# Designing a minibinder against a DUF1284 protein

Our target is a DUF1284 domain-containing protein from Bacillota.

Target sequence: MIVIKPHHLIDIMKLYGAGVEHFVPDESYQHDFYKVANHIIENLDTELQFTIYGDDICKPCNRFKDSRCSDPLDHIRGYHCKDTYNQALDSRLIDQLKLDQNAIYTPREFIEMLSRDRDIIFHVWLEEDSGLTEKRNRLFQEGLKKLRNVNGKMQERD

Starting binder sequence: MKNYRDLTPEQREEFNKEIDELLESIKDDPEKKNRAEDLVELARMNESGLVVVVVRKDENGNEVEIPLGGDPKAFLKALKKVFGR

In silico complex, binder last:
Amino acid sequence: MIVIKPHHLIDIMKLYGAGVEHFVPDESYQHDFYKVANHIIENLDTELQFTIYGDDICKPCNRFKDSRCSDPLDHIRGYHCKDTYNQALDSRLIDQLKLDQNAIYTPREFIEMLSRDRDIIFHVWLEEDSGLTEKRNRLFQEGLKKLRNVNGKMQERD
Amino acid sequence: MKNYRDLTPEQREEFNKEIDELLESIKDDPEKKNRAEDLVELARMNESGLVVVVVRKDENGNEVEIPLGGDPKAFLKALKKVFGR
């Protein structure tokens, strides 16, 4: 069982779309992004539970204090703390995809849900530069496409 | 200077110029150019929020760690090591 913020799973797909298929530990912040990302990519049927608070990526991070991320934020309109900005992103994802935080999902299910909502990136990332959001969507859609091809091959039908 | 968004206008122009030179030097290999461009876009959008280290192999097969969202100079050095000529 992996506890994950939904926007972290989007980030994994975005990075996968950019050709990043192997992650390594971050020595600076020591979060577990690499561990969670590698596991999800290798196991699209692993059990996920969504949260908008501390997840398995954030909890080991040396910037995670008092059950929240302590990183500042100074380039996103209307937000000064990364923790509150990420909660806004994750709340929008939960609302848009109608995720149940008490349910168990798989990455495979999440991929299919995302495939049905082509504009999800533009409904969630509202405050950054629009050019950056367009690039985020392009890389995410490429990652989603790649992961759907893996799903098809794993289920093995022509 | 922690990430791309912390750069002054002069530093950003210098960074972008070095990226353009790298991409021009590999334009005859479209797949390599596309891979480099994707990493550049990730570095520009992976602001101060999430620092991720990823691995690529250079032309000799050696693993190179590429910090996304960290120091732009470290990113550029790693990118040139993987994709440069």

Every structure here is modelled, and every binding outcome is a prediction from those models, not a measurement.

## Trial 1

We begin with three binder replacements: valine in place of Ser48, tryptophan in place of Leu50 and phenylalanine in place of Val53. Ser48, in helix 2, only grazes the target. Loop residue Leu50 rests on target His31 and Phe33, while Val53, in strand 1, pairs backbones with target Val24.

Predicted binding is reduced, so we keep the parent sequence. No reliable pose emerges; the added bulk may crowd the interface.

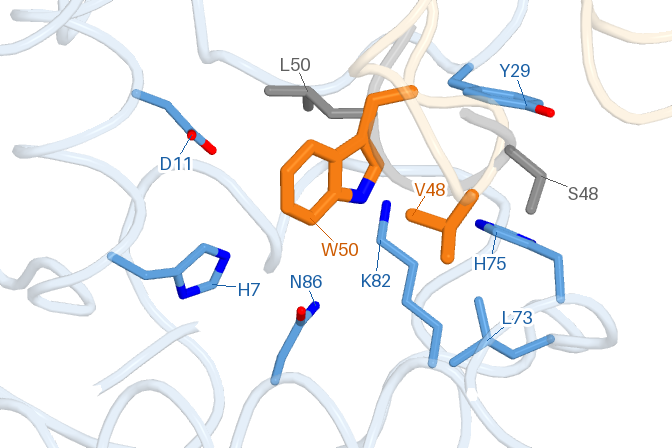
Trp50 and Val48 (orange; old side chains gray), overlaid on the parent pose, with target residues in blue, including Tyr29, His75 and Lys82. Throughout, dashed lines are the polar contacts of just the one model drawn; the text counts only contacts that most of the models share.

## Trial 2

Now consider methionine in place of Leu39, a helix 2 residue that brushes target Val20.

Predicted binding is greatly improved, and this becomes the parent sequence. Met39 merely grazes target Ala18, which hardly explains the gain. Elsewhere, binder Met1, Arg5 and Arg44 now meet target Tyr29, Asp74 and Leu132, respectively, so the binder may settle differently.

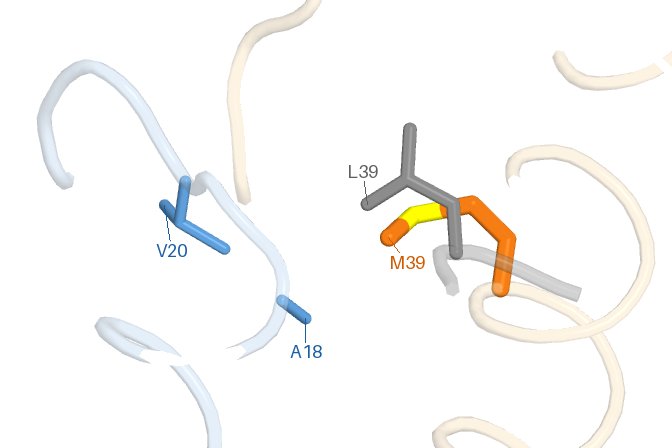
Methionine in place of Leu39, with target Ala18 and Val20.

## Trial 3

Next comes phenylalanine in place of Val51, a loop residue that lies against target Tyr29 and hydrogen-bonds through its backbone to target His31.

The variant is predicted to bind far worse. Phe51 keeps both interactions, but binder Met1 loses target Ser28 and Tyr29, and binder Arg5 loses target Asp74. Perhaps, in this sequence, the ring displaces the binder's N-terminus.

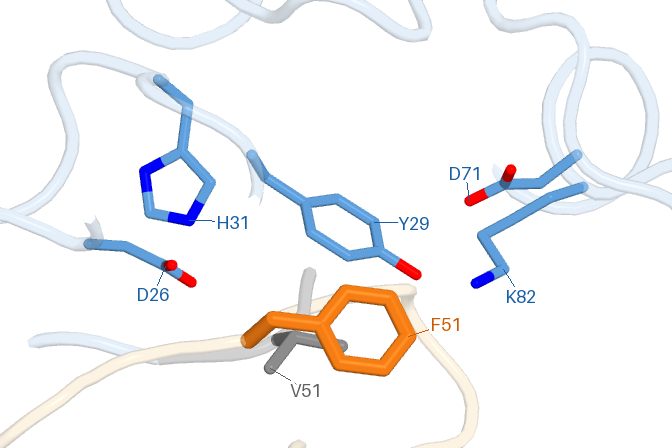
Phenylalanine in place of Val51, with target residues including Asp26, Tyr29 and His31.

## Trial 4

What about isoleucine in place of Val52? This strand 1 valine nestles against target Phe23 and Phe33.

The replacement is predicted to impair binding. Ile52 additionally reaches target Leu15, but binder Met1, Arg5 and Arg44 lose contacts. Even one extra carbon may shift a snugly seated strand.

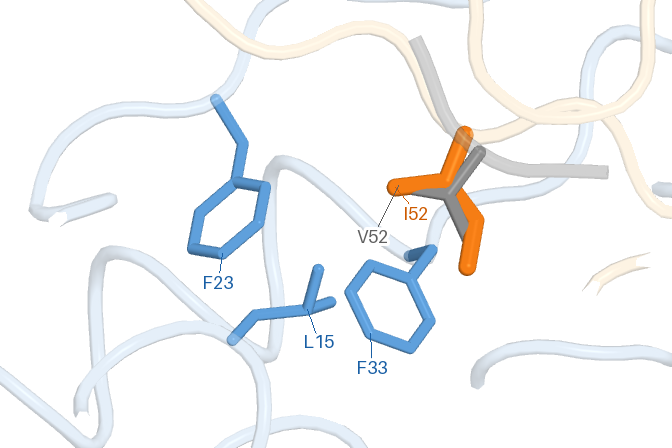
Isoleucine in place of Val52, with target Leu15, Phe23 and Phe33.

## Trial 5

Helix 2 receives asparagine in place of Asp38, valine in place of Leu42 and alanine in place of Glu47. Asp38 forms a salt bridge with target Arg138, Leu42 touches target Lys14, Leu15 and Leu139, and Glu47 makes only glancing contact.

Predicted binding is reduced. Asn38 meets target Ala18 and Leu139, Val42 retains only target Leu15, and Ala47 has no steady partner. Losing the salt bridge is a plausible cause, though not isolated here.

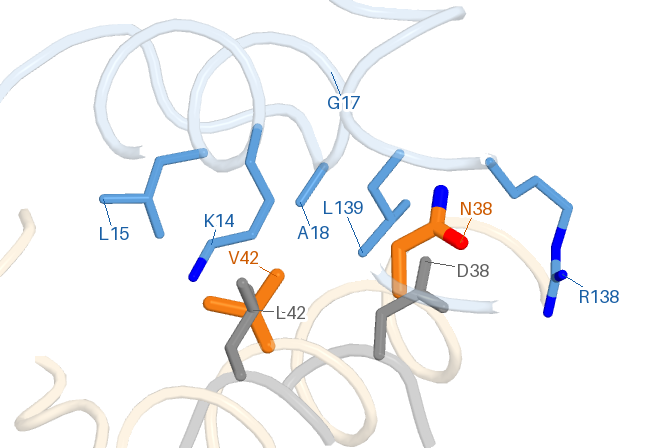
Replacements Val42 and Asn38, with target residues including Leu15, Ala18, Arg138 and Leu139.

## Trial 6

Here we have asparagine in place of Arg5, phenylalanine in place of Asp38 and leucine in place of Val52. Arg5, in the N-terminal loop, touches target Asp74; Asp38 pairs with target Arg138; Val52 sits against target Phe23 and Phe33.

Predicted binding is sharply reduced, and the model cannot place the binder confidently. Removing the acid and enlarging position 52 could both contribute.

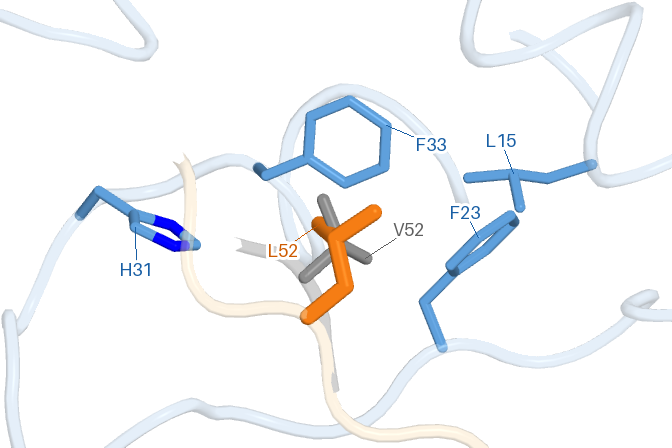
Leucine in place of Val52, with target Leu15, Phe23, His31 and Phe33.

## Trial 7

Take tryptophan in place of Met1 and aspartate in place of Glu47. The terminal methionine rests on target Ser28 and Tyr29, while Glu47 skims target Leu73, His75 and Lys82.

This pair is predicted to impair binding severely. Without a dependable pose, we have no contacts to explain why.

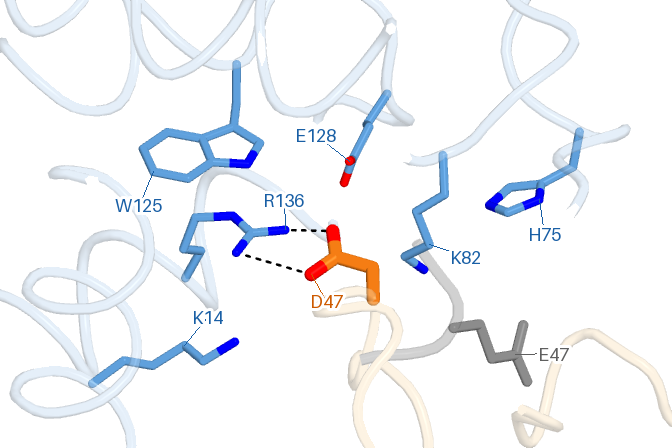
Aspartate in place of Glu47, with target residues including His75, Lys82 and Glu128.

## Trial 8

Now we see valine in place of Met45 and tryptophan in place of Val53. From helix 2, Met45 reaches target Lys14, Leu132, Lys135 and Arg136; Val53 touches target Val24 and Asp26.

The design is predicted to bind much worse. Val45 loses target Lys135, although its backbone hydrogen-bonds to target Arg136. Trp53 keeps its neighbours and pairs backbones with target Val24. Short, branched valine may suit this helical site poorly, but tryptophan could share the blame.

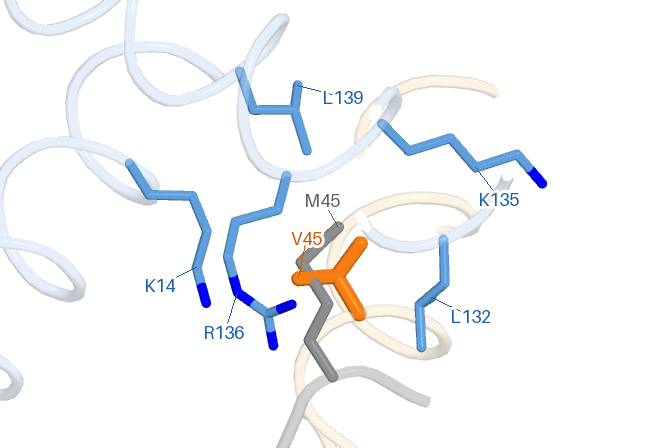
Valine in place of Met45, with target Lys14, Leu132, Lys135, Arg136 and Leu139.

## Trial 9

Two side chains shrink: valine in place of Leu42 and glycine in place of Val54. Leu42 contacts target Lys14, Leu15 and Leu139; Val54, in strand 1, contacts target Val20 and Phe23.

Predicted binding is improved, and both replacements enter the parent sequence. Val42 keeps only target Leu15 and Gly54 makes faint contact, but binder Met39 now settles onto target Ala18 and Val20. The trimming may make room for it.

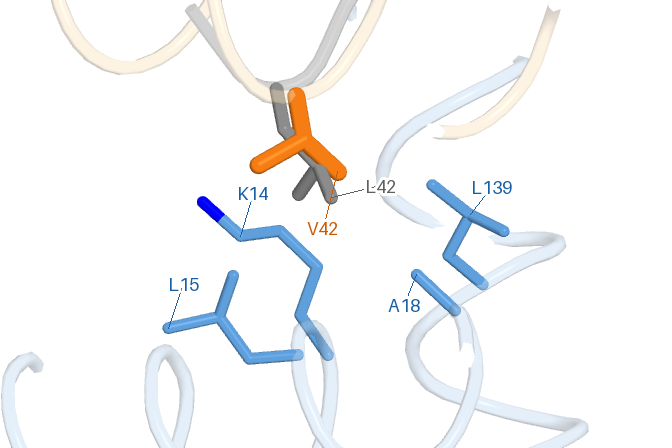
Valine in place of Leu42, with target Lys14, Leu15, Ala18 and Leu139.

## Trial 10

Consider tryptophan in place of Asn46, alanine in place of Val53 and glutamine in place of Arg56. Asn46, in helix 2, grazes target Lys14 and Lys82. In strand 1, Val53 lies against target Val24 and Asp26, while Arg56 touches target Val20 and hydrogen-bonds to target Ala18's backbone.

Together they are predicted to impair binding. Trp46 reaches target Leu15, and Gln56 bonds to target Gly19's backbone. Ala53 keeps its backbone pairing but loses its side-chain packing, which may be part of the cost.

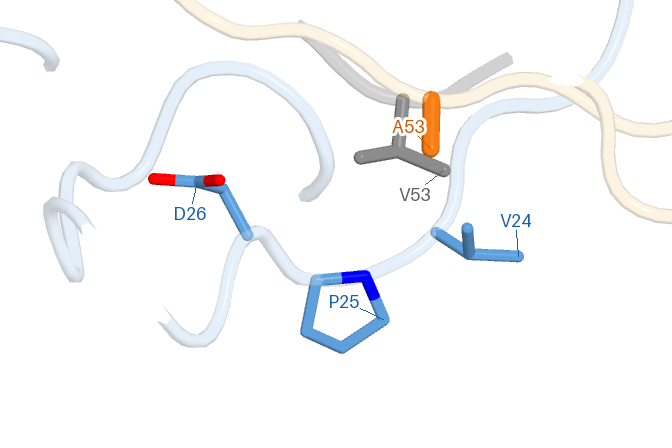
Alanine in place of Val53, with target Val24, Pro25 and Asp26.

## Trial 11

Next are lysine in place of Asn3 and aspartate in place of Glu41. Loop residue Asn3 hydrogen-bonds to target Tyr29; Glu41, in helix 2, leans on target Lys135.

The variant is predicted to bind better and becomes the parent sequence. Asp41 forms a salt bridge with target Lys135. Lys3 keeps the hydrogen bond and pairs with target Asp71, despite nearby positive target residues Arg63 and Lys82. Either new charge pair could help.

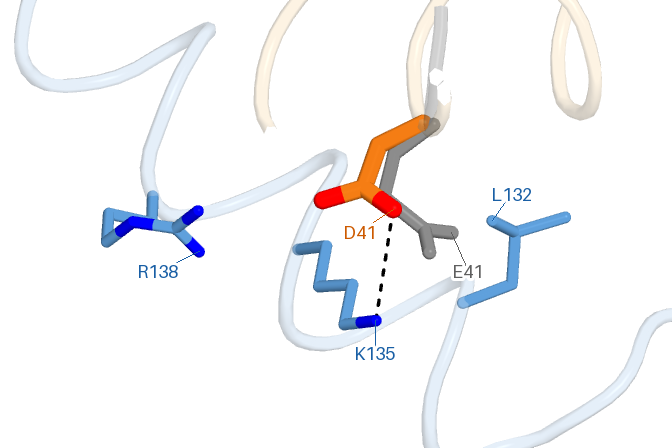
Aspartate in place of Glu41, with target Leu132, Lys135 and Arg138.

## Trial 12

We turn to lysine in place of Arg35 and glutamate in place of Val55. Arg35, in helix 2, has no steady partner; Val55, in strand 1, rests on target His22 and pairs with its backbone.

Predicted binding is reduced. Lys35 remains unengaged, while Glu55 keeps the backbone bond but shifts its packing to target Val24. Glutamate may suit this strand less well than valine does.

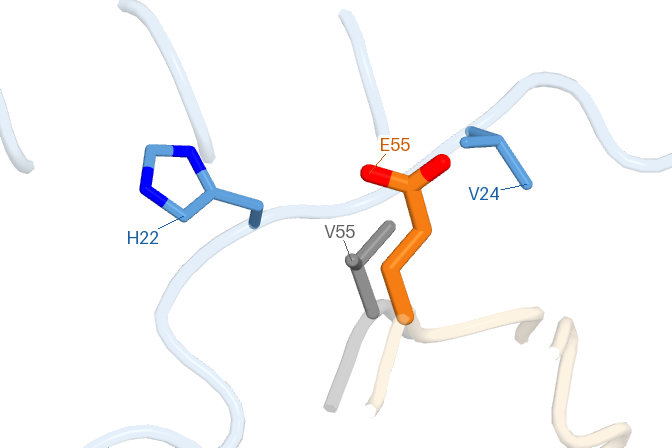
Glutamate in place of Val55, with target His22 and Val24.

## Trial 13

What happens with leucine in place of both Asp41 and Arg56? Asp41 pairs with target Lys135, and Arg56 hydrogen-bonds to the backbone of target Ala18 and Gly19.

Predicted binding is greatly reduced, with no trustworthy pose. Leucine's side chain can make neither polar interaction, a possible explanation, although this trial cannot separate the two losses.

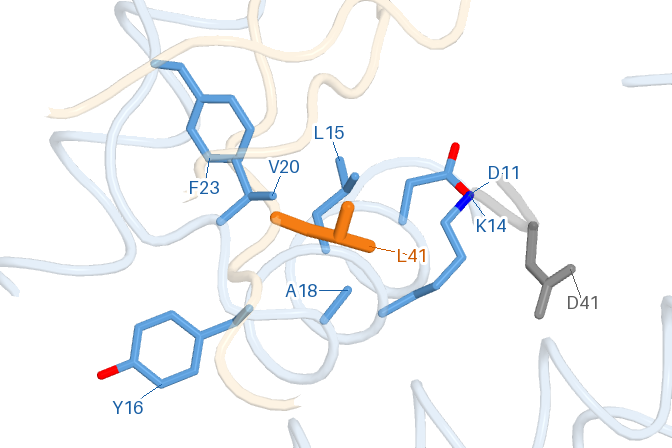
Leucine in place of Asp41, overlaid on the parent pose, with target residues including Lys14, Leu15 and Ala18.

## Trial 14

Back in strand 1, we have tryptophan in place of Val52, the neighbour of target Phe23 and Phe33.

This design is predicted to bind far worse. Trp52 keeps target Phe33 and reaches target Asp11, Lys14 and Leu15, but loses Phe23. Binder Asn46 also loses its hydrogen bond to target Lys14. The ring is probably too large for this spot.

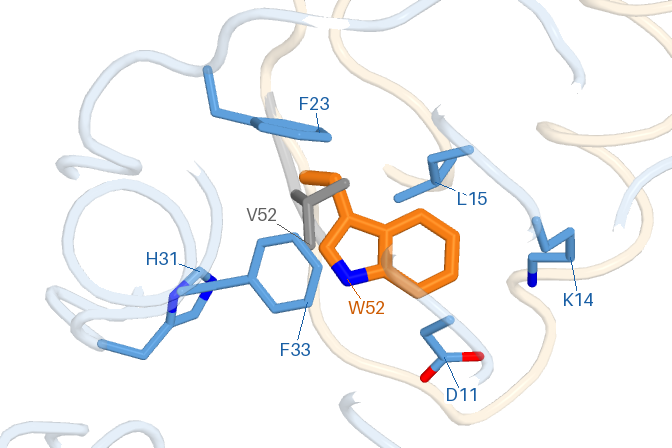
Tryptophan in place of Val52, with target residues including Lys14, Leu15, Phe23 and Phe33.

## Trial 15

Now take glutamine in place of Asn34, phenylalanine in place of Val51 and leucine in place of Arg56. Asn34, in helix 2, has no steady partner. Val51 engages target Tyr29 and His31, and Arg56 bonds to the backbone of target Ala18 and Gly19.

Predicted binding is improved, and we keep all three. Gln34 grazes target Arg138, Phe51 adds target Asp26, and Leu56 trades hydrogen bonds for nonpolar contact with target Val20. That packing may help, but Phe51 alone fared badly in trial 3, so its effect seems to depend on the surrounding sequence.

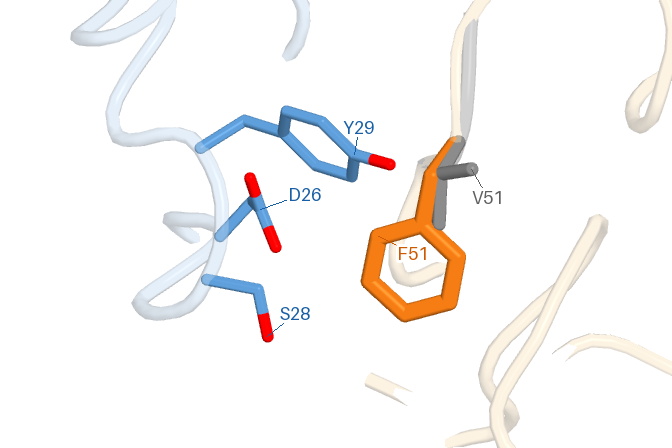
Phenylalanine in place of Val51, with target Asp26, Ser28 and Tyr29.

## What this target wants

Trial 15 gives the best design of the series, predicted to bind far better than the start. It carries Lys3, Gln34, Met39, Asp41, Val42, Phe51, Gly54 and Leu56.

Final sequence: MKKYRDLTPEQREEFNKEIDELLESIKDDPEKKQRAEDMVDVARMNESGLFVVGVLKDENGNEVEIPLGGDPKAFLKALKKVFGR

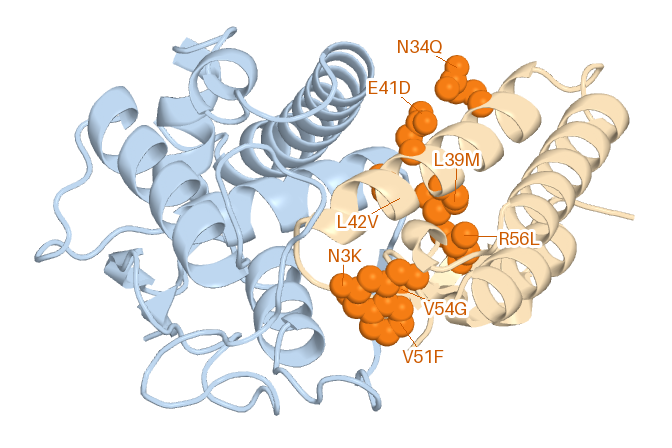
The final complex, with the target pale blue, the binder pale orange and side chains that differ from the start as orange spheres.

The predictions favor a binder strand whose valines at 53 and 55 pair backbones with target Val24 and His22. Just before them, binder Leu50 covers target His8, His31 and Phe33, and compact Val52 fits against target Phe23 and Phe33.

Along helix 2, they favor acids at 38 and 41, facing target Arg138 and Lys135. They also favor flexible methionines at 39, beside target Ala18 and Val20, and at 45, among target Leu132 and nearby basic side chains. Of the retained replacements, only Met39 shows its predicted benefit in isolation.

The predictions argue against enlarging position 52 and, less directly, against removing those acids or loosening binder Met1 from target Ser28 and Tyr29. And judge Val42, Phe51 and Leu56 in context: each appears both in a variant predicted to bind better and in one predicted to bind worse.